Designing a minibinder against CyaY

The target is the iron-sulfur cluster assembly protein CyaY, a bacterial relative of frataxin. The binder has 89 residues.

Target sequence: MEIKVFHQLADTLFDEIERDIDTFAEQFDTDIDFESHGNVITITFENNNKIIINTQEPLLQIWMATPQQGYHFENKEGNWICNRSGIPFKQLFSQSVINQIKD

Starting binder: GIRRFKVEIEVKDKGKTYRYVFRLPVDPDKPREPSTSNPEIKLLEDILYEYLAKGLSEEDIFNAVLNHFRNVIGMDITPSDLKIIIREQ

Structure prediction before any mutation:
């Protein structure tokens, strides 16, 4: 994968994450803050736990760190897929966000 | 086989010096989950482990760690504020 294509795909994912956070905050009537700095999104929940999502450019990967686990995603045919479990980013991200809201 | 690294990180921010020491038994065939529940520290250890396991350069590691302190931790630092010593044991 070319680095310019990686950046385009990562930017698209980051835009979706930001919209999804707003949707989760509204859906669960809860305060969820996020900050975006360079290639990093930091999501902070009411309990002060964090989910951190960033790019690892030399690896062409997207990483997500939660209090419970770290995940590494590779783009497979336009989809961000966890390289250990095979589970798509959107599913793991949604589960992780909901776990932090309900914890 | 397993390669063992000691990674020492020193970062200076606003007149304070922060020090981290990681002892990493790196096996390229076995992923490792960091023991901490702190995502910021988990991510830092994961950078070190994965970049060492993949044989990425010390320059790649330095840049990834610098980016971590700048964009994850939020430090306003320059490259001269960061020192990383990597020793295989």
């Amino acid at each position: 994968m070319e680095i310019k294509v990686f950046h385009q795909l990562a930017d698209t994912l980051f835009d979706e994450i930001e919209r999804d956070i707003d949707t989760f905050a509204e859906q669960f009537d809860t305060d969820i803050d996020f900050e975006s700095h360079g290639n990093v999104i930091t999501i902070t929940f009411e309990n002060n736990n964090k989910i951190i999502i960033n790019t690892q450019e030399p690896l062409l990967q997207i990483w997500m760190a939660t209090p419970q686990q770290g995940y590494h995603f590779e783009n497979k045919e336009g989809n961000w897929i966890c390289n250990r479990s095979g589970i798509p980013f959107k599913q793991l991200f949604s589960q992780s966000v909901i776990n932090q809201i309900k914890d | 086989g397993i390669r063992r690294f000691k990674v020492e990180i020193e970062v200076k921010d606003k007149g304070k010096t922060y020090r981290y020491v990681f002892r990493l038994p790196v096996d390229p065939d076995k992923p490792r989950e960091p023991s901490t529940s702190n995502p910021e520290i988990k991510l830092l250890e994961d950078i070190l482990y994965e970049y060492l396991a993949k044989g990425l350069s010390e320059e790649d590691i330095f840049n990834a760690v610098l980016n971590h302190f700048r964009n994850v931790i939020g430090m306003d630092i320059t490259p001269s504020d960061l020192k990383i010593i990597i020793r295989e044991q």

The site is mainly a face of strands, including target residues H37, V40, K50, I52, W63, A65 and H72, bordered by helical P58 and L59 and by loop residues such as P67 and R84. The binder meets it with two helices and nearby loops.

All structures and binding effects here come from computation, not measurement. Each variant is built on and compared with the template, the best design so far. Changes always refer to the binder.

1. D46Q alters a helix 1 aspartate that lies against target W63 and hydrogen-bonds to H72, and D60L a helix 2 residue that grazes target P58. The pair likely leaves complex formation unaffected, and the starting design remains the template. Q46 keeps both contacts and L60 stays marginal, which suggests that the bond to H72 needs no negative charge.

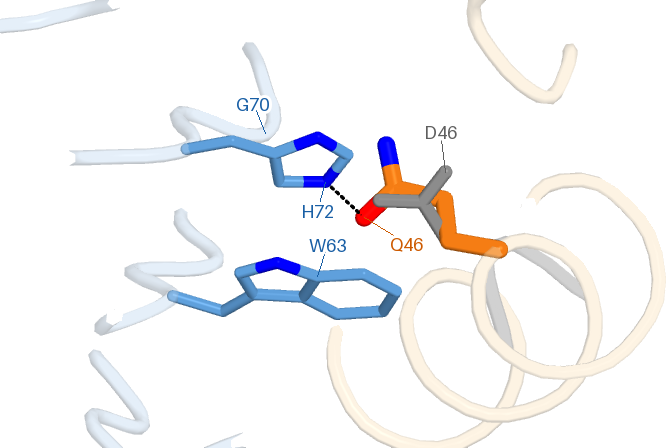
D46Q near target W63, G70 and H72, with the old side chain gray, the new one orange and target residues blue. Dashes in these pictures mark polar contacts in a single prediction; the description keeps to bonds found in a majority of the models.

2. S37M replaces a loop serine that brushes target P67, and V72M a helix 2 valine resting on target V40 and I52. With both in the sequence, predicted affinity is far lower, and neither is kept. M72 loses V40, and binder P39 loses target I52 and A65. A long methionine may fit poorly where compact valine sat, though S37M could share the blame.

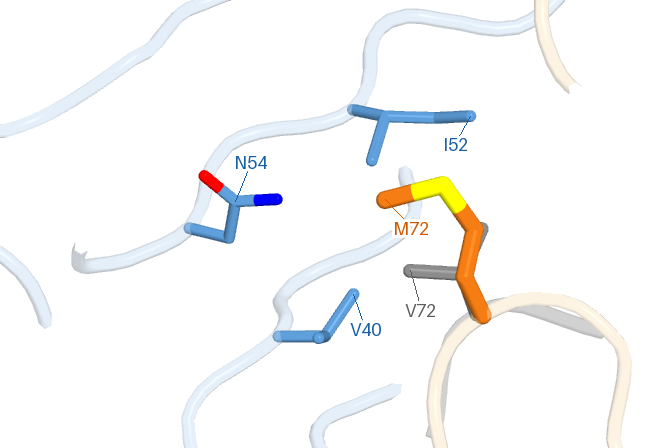
V72M with target V40, I52 and N54.

3. P39Q and E50Q both fall in helix 1, where P39 touches target I52, A65, T66 and P67, and E50 touches target W63 and H72. The computed verdict is unchanged binding, so the template stays. Q50 keeps its neighbors, but Q39 has no stable partner and the binder shifts. New contacts from binder E33 and P34 may offset the loss.

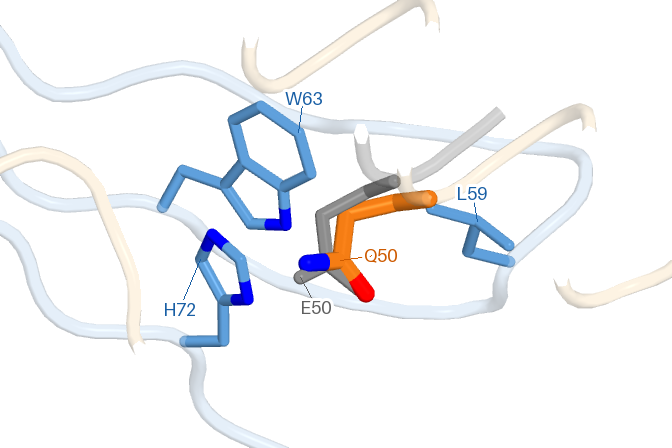
E50Q with target L59, W63 and H72.

4. D46N and E50F replace the two helix 1 acids that contact target W63 and H72. According to the prediction, the binder is no better or worse at holding the target, and the pair is dropped. N46 retains W63 but loses the hydrogen bond to H72, while F50 lies against both rings. Either that bond is dispensable or the new aromatic contact compensates.

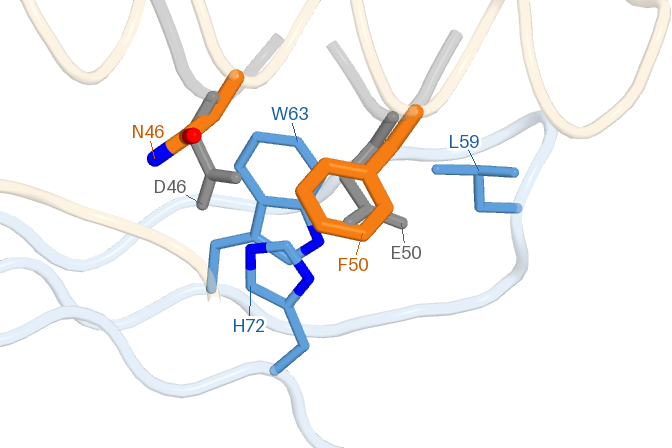
E50F and D46N with target L59, W63 and H72.

5. E40F removes a helix 1 glutamate that forms a salt bridge with target K50 and touches I52, while L43I alters a nearby leucine lying on target W63. Together they likely disfavor complex formation, and they are discarded. F40 touches K50 and I52 without the charge pairing, I43 trades W63 for I52 and A65, and binder P39 loses most of its contacts. Isoleucine branches close to the backbone and may seat the helix differently, but the two effects are not separated here.

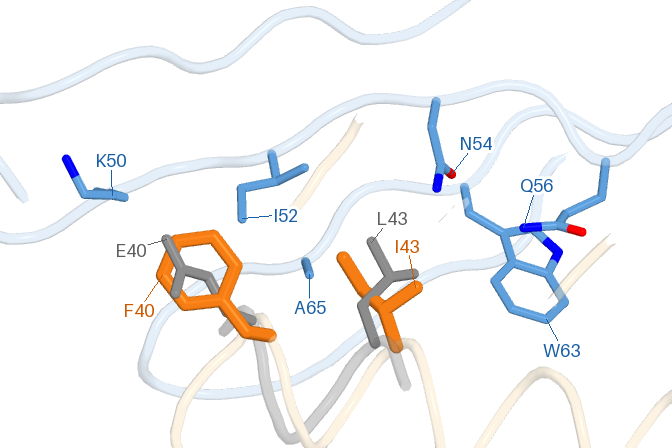
L43I and E40F with target K50, I52, W63 and A65.

6. K54A shortens a helix 1 lysine that leans on target L59. Affinity is expected to be unchanged, and the template stands. Alanine hardly reaches L59, while binder L56 gains target P58, so the lysine's contact seems minor or easily replaced.

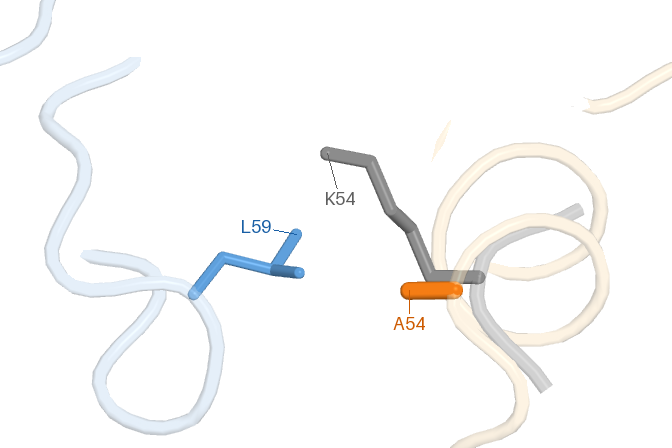
K54A beside target L59.

7. E50N shortens and neutralizes the helix 1 glutamate against target W63 and H72. The predicted verdict is unchanged binding, and E50 stays. Asparagine reaches only W63. Taken with the glutamine and phenylalanine variants, this suggests a permissive position.

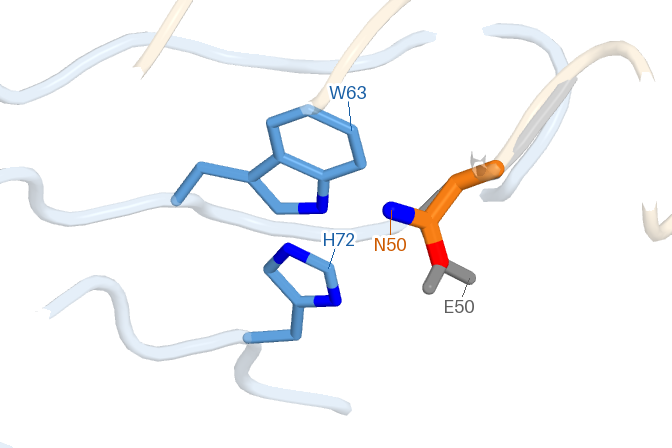
E50N with target W63 and H72.

8. P31E replaces a loop proline touching target R84, and G74L a loop glycine with no lasting target contact. The prediction makes this binder better at holding the target, and it becomes the template. E31 adds a salt bridge to R84, and L74 settles against target H37. Charge pairing and added nonpolar contact are both plausible causes, at opposite edges of the site.

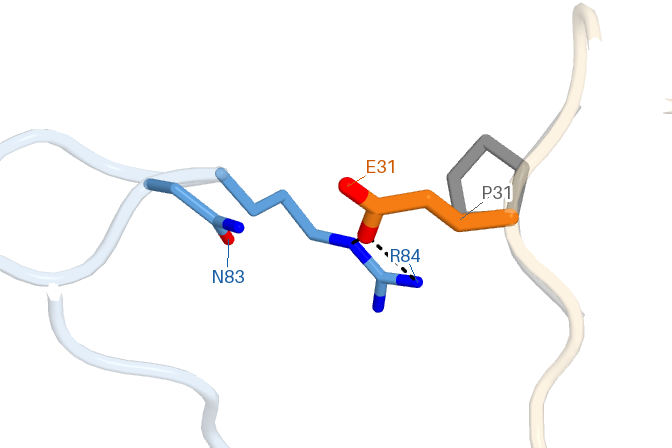
P31E with target N83 and R84.

9. P39V changes the helix 1 proline that sits on target I52, A65, T66 and P67. It likely favors complex formation and is carried forward. Valine keeps all these contacts, and binder K42 now hydrogen-bonds to the backbone of target T66 and P67. Valine probably frees the backbone from proline's constraint while still filling the patch, which glutamine did not do.

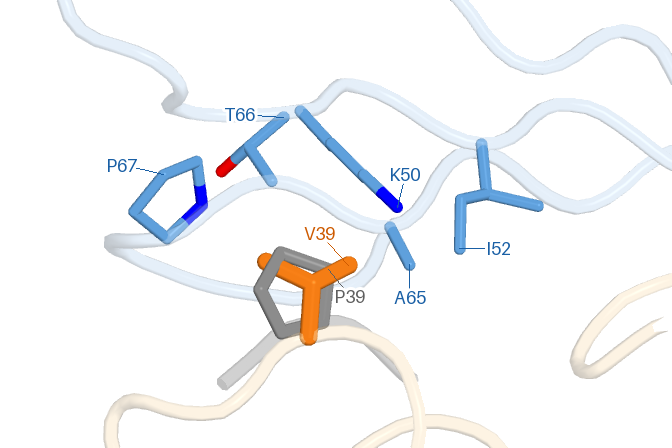
P39V with target I52, A65, T66 and P67.

10. N71L replaces a helix 2 asparagine lying against target H37 and V40. With it in the sequence, modelled affinity is about the same, so N71 stays. Leucine touches the same residues, and binder K42 loses its bond to target T66. Greater hydrophobicity here appears to bring no net gain.

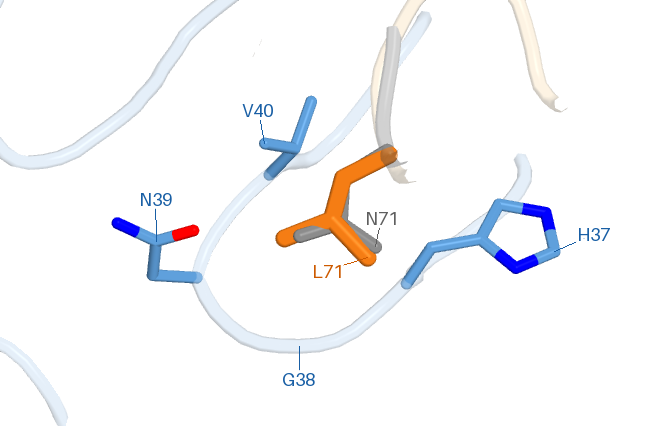
N71L with target H37, G38, N39 and V40.

11. D46H changes the helix 1 aspartate that touches target W63 and hydrogen-bonds to H72. The computed verdict is greatly reduced binding, and the change is rejected. Histidine keeps both interactions and presses against H72, but binder E31 rearranges and loses its salt bridge to target R84, and binder K42 loses its bond to target T66. Since variants with glutamine or asparagine were tolerated, the likelier problem is a rigid ring crowding the target's two rings, rather than the lost charge.

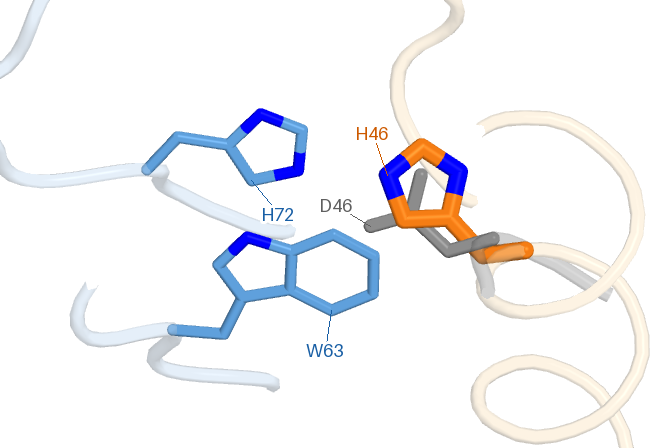
D46H with target W63 and H72.

12. K42H replaces the helix 1 lysine that hydrogen-bonds to the backbone of target T66 and P67. According to the prediction, the binder holds the target better, and H42 joins the template. Histidine keeps the T66 bond, gives up the P67 bond and gains contact with target A65. A ring that both packs and bonds, with less flexibility to lose than lysine, may explain the gain.

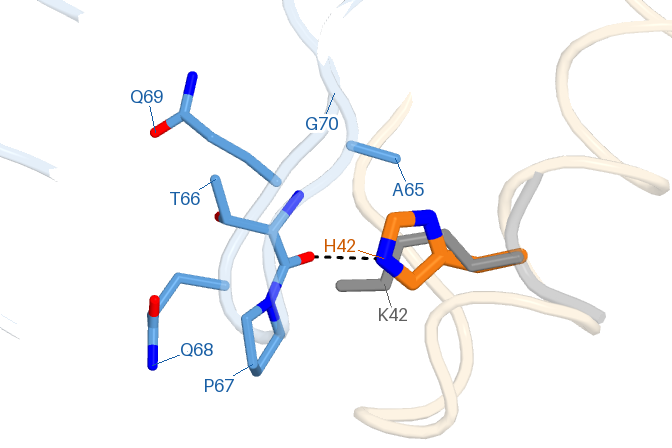
K42H with target A65, T66, P67 and Q69.

13. E31Q neutralizes the loop glutamate, which in this template touches target R84 without a salt bridge. It likely leaves complex formation unaffected and is not adopted. Q31 still touches R84 and hydrogen-bonds to target N83, while binder E33 pairs with R84. A neighboring acid can apparently supply the charge.

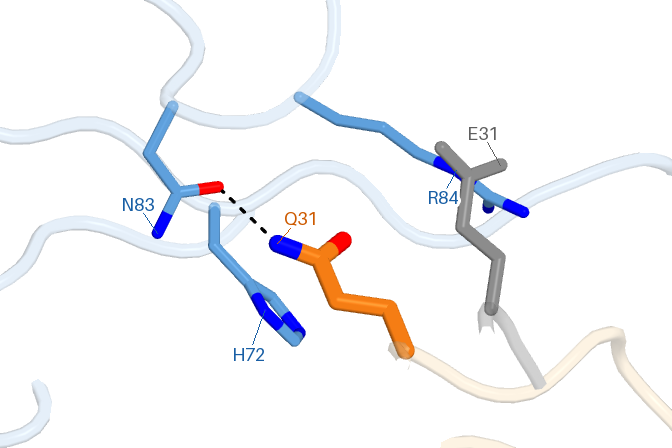
E31Q with target H72, N83 and R84.

14. E31Y puts an aromatic ring at the same loop position beside target R84. Predicted affinity is unchanged, and E31 remains. Tyrosine lies against target N83 and R84 and hydrogen-bonds to the N83 backbone. Extra contact at this edge seems to be worth little.

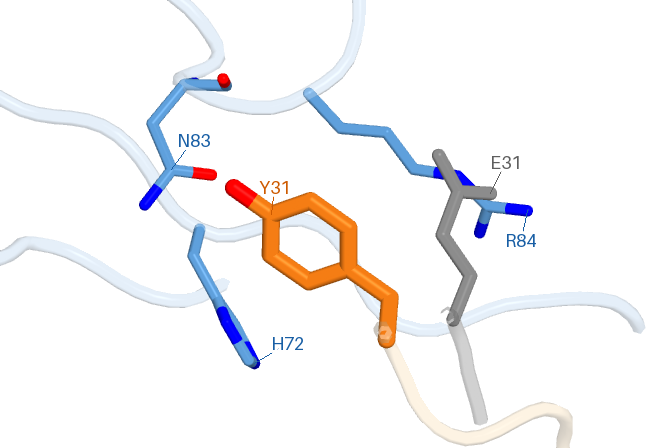
E31Y with target H72, N83 and R84.

15. E40D shortens the helix 1 acid paired with target K50, and N71Y enlarges the helix 2 residue against target H37 and V40. The modelled verdict is unchanged binding, so neither is kept. D40 preserves the salt bridge and Y71 the same neighbors, although binder N67 loses its hydrogen bond to target N39. Both positions seem to accept a different size.

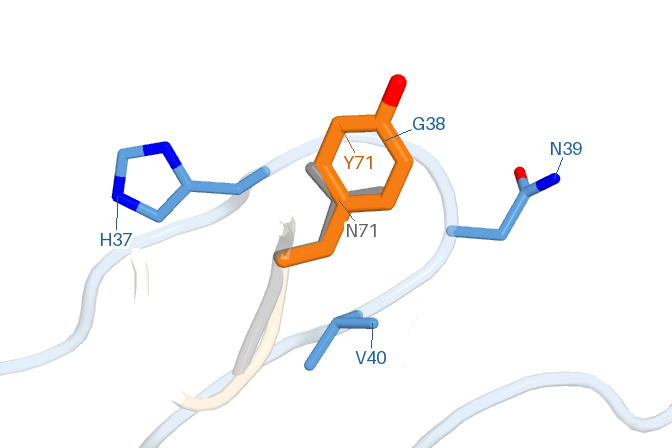
N71Y with target H37, G38, N39 and V40.

16. E40Y replaces the helix 1 glutamate that forms the salt bridge to target K50. The binder is predicted to hold the target no better or worse, and the template is retained. Tyrosine lies along K50 and I52, so packing can apparently stand in for charge pairing. This points toward L43I as the problem in variant 5, though the ring and template differ.

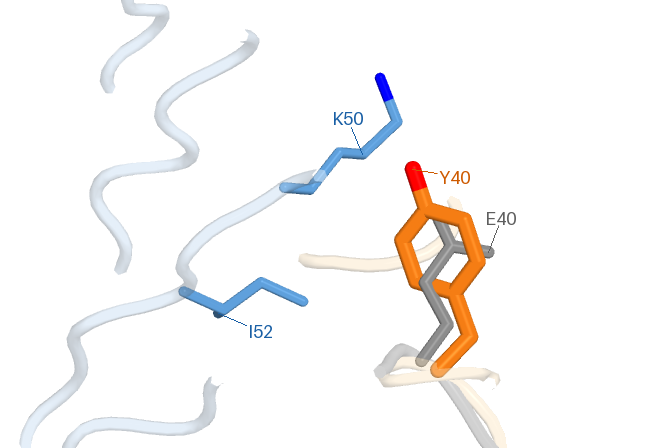
E40Y with target K50 and I52.

17. E31A trims the loop residue touching target R84, and N71H changes the helix 2 residue on target H37 and V40. They likely leave complex formation unaffected and are set aside. A31 still touches R84, and H71 adds target G38. Tolerance of alanine hints that the gain in variant 8 came from G74L or from removing proline, rather than from the new charge.

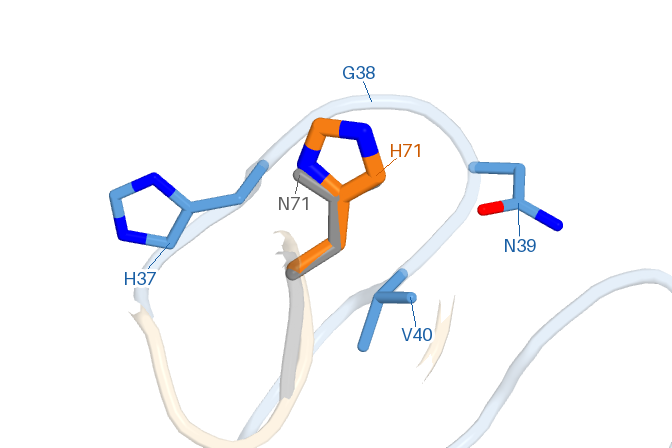
N71H with target H37, G38, N39 and V40.

18. K54R alters a helix 1 lysine that now only skims target L59 and Q61, and L74E the loop leucine against target H37. With both in place, expected affinity is unchanged, and the template stays. R54 rests on L59, while E74 keeps the H37 contact and adds a hydrogen bond to it. E74 also approaches target E35, so repulsion between the acids may cancel any gain.

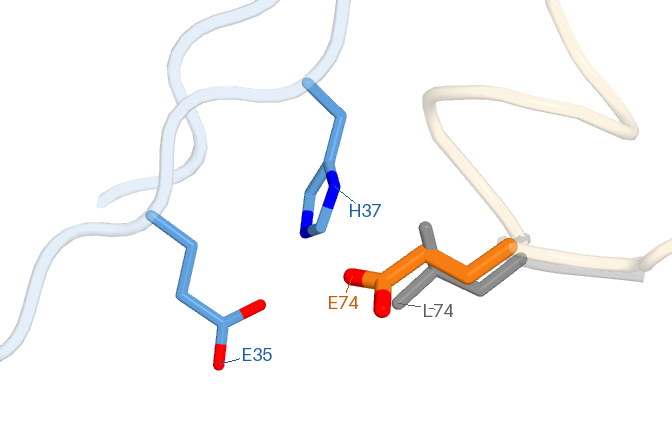
L74E with target E35 and H37.

The best design overall is variant 12, carrying P31E, P39V, K42H and G74L. Its predicted binding is far better than that of the start, and its interface is modelled with confidence.

Final binder: GIRRFKVEIEVKDKGKTYRYVFRLPVDPDKEREPSTSNVEIHLLEDILYEYLAKGLSEEDIFNAVLNHFRNVILMDITPSDLKIIIREQ

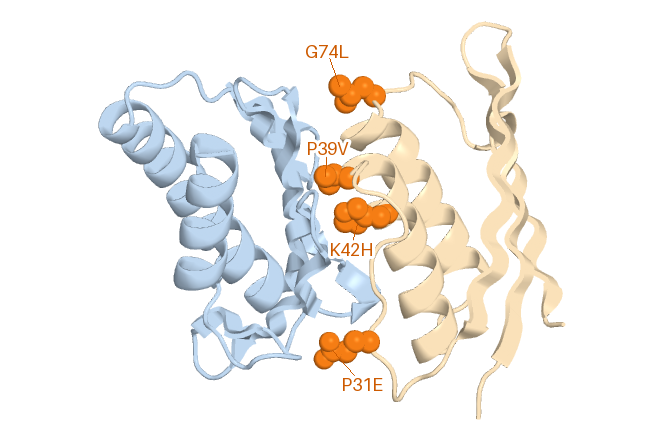
The final complex, with the target pale blue, the binder pale orange and side chains that differ from the start as orange spheres.

The predictions favor a closely fitted helix 1 across the target's strands. Binder position 39 does best with a compact nonpolar side chain, valine, over target I52 and A65 to P67. Position 42 favors histidine, which touches target A65 and bonds to the T66 backbone. Binder L43, I47 and D46 cover target W63, and position 46 suits an acid or amide beside target H72. Binder V72 covers target V40 and I52, while a side chain at 74, leucine in the best design, reaches target H37. Binder Y51 bonds to target Q56 and touches P58 and L59, although neither it nor I47 was varied.

Binder positions 31, 40, 50, 54 and 71 accept varied side chains with little predicted effect. The predictions argue most clearly against histidine at 46, and also against S37M with V72M and E40F with L43I, where the individual culprits remain uncertain.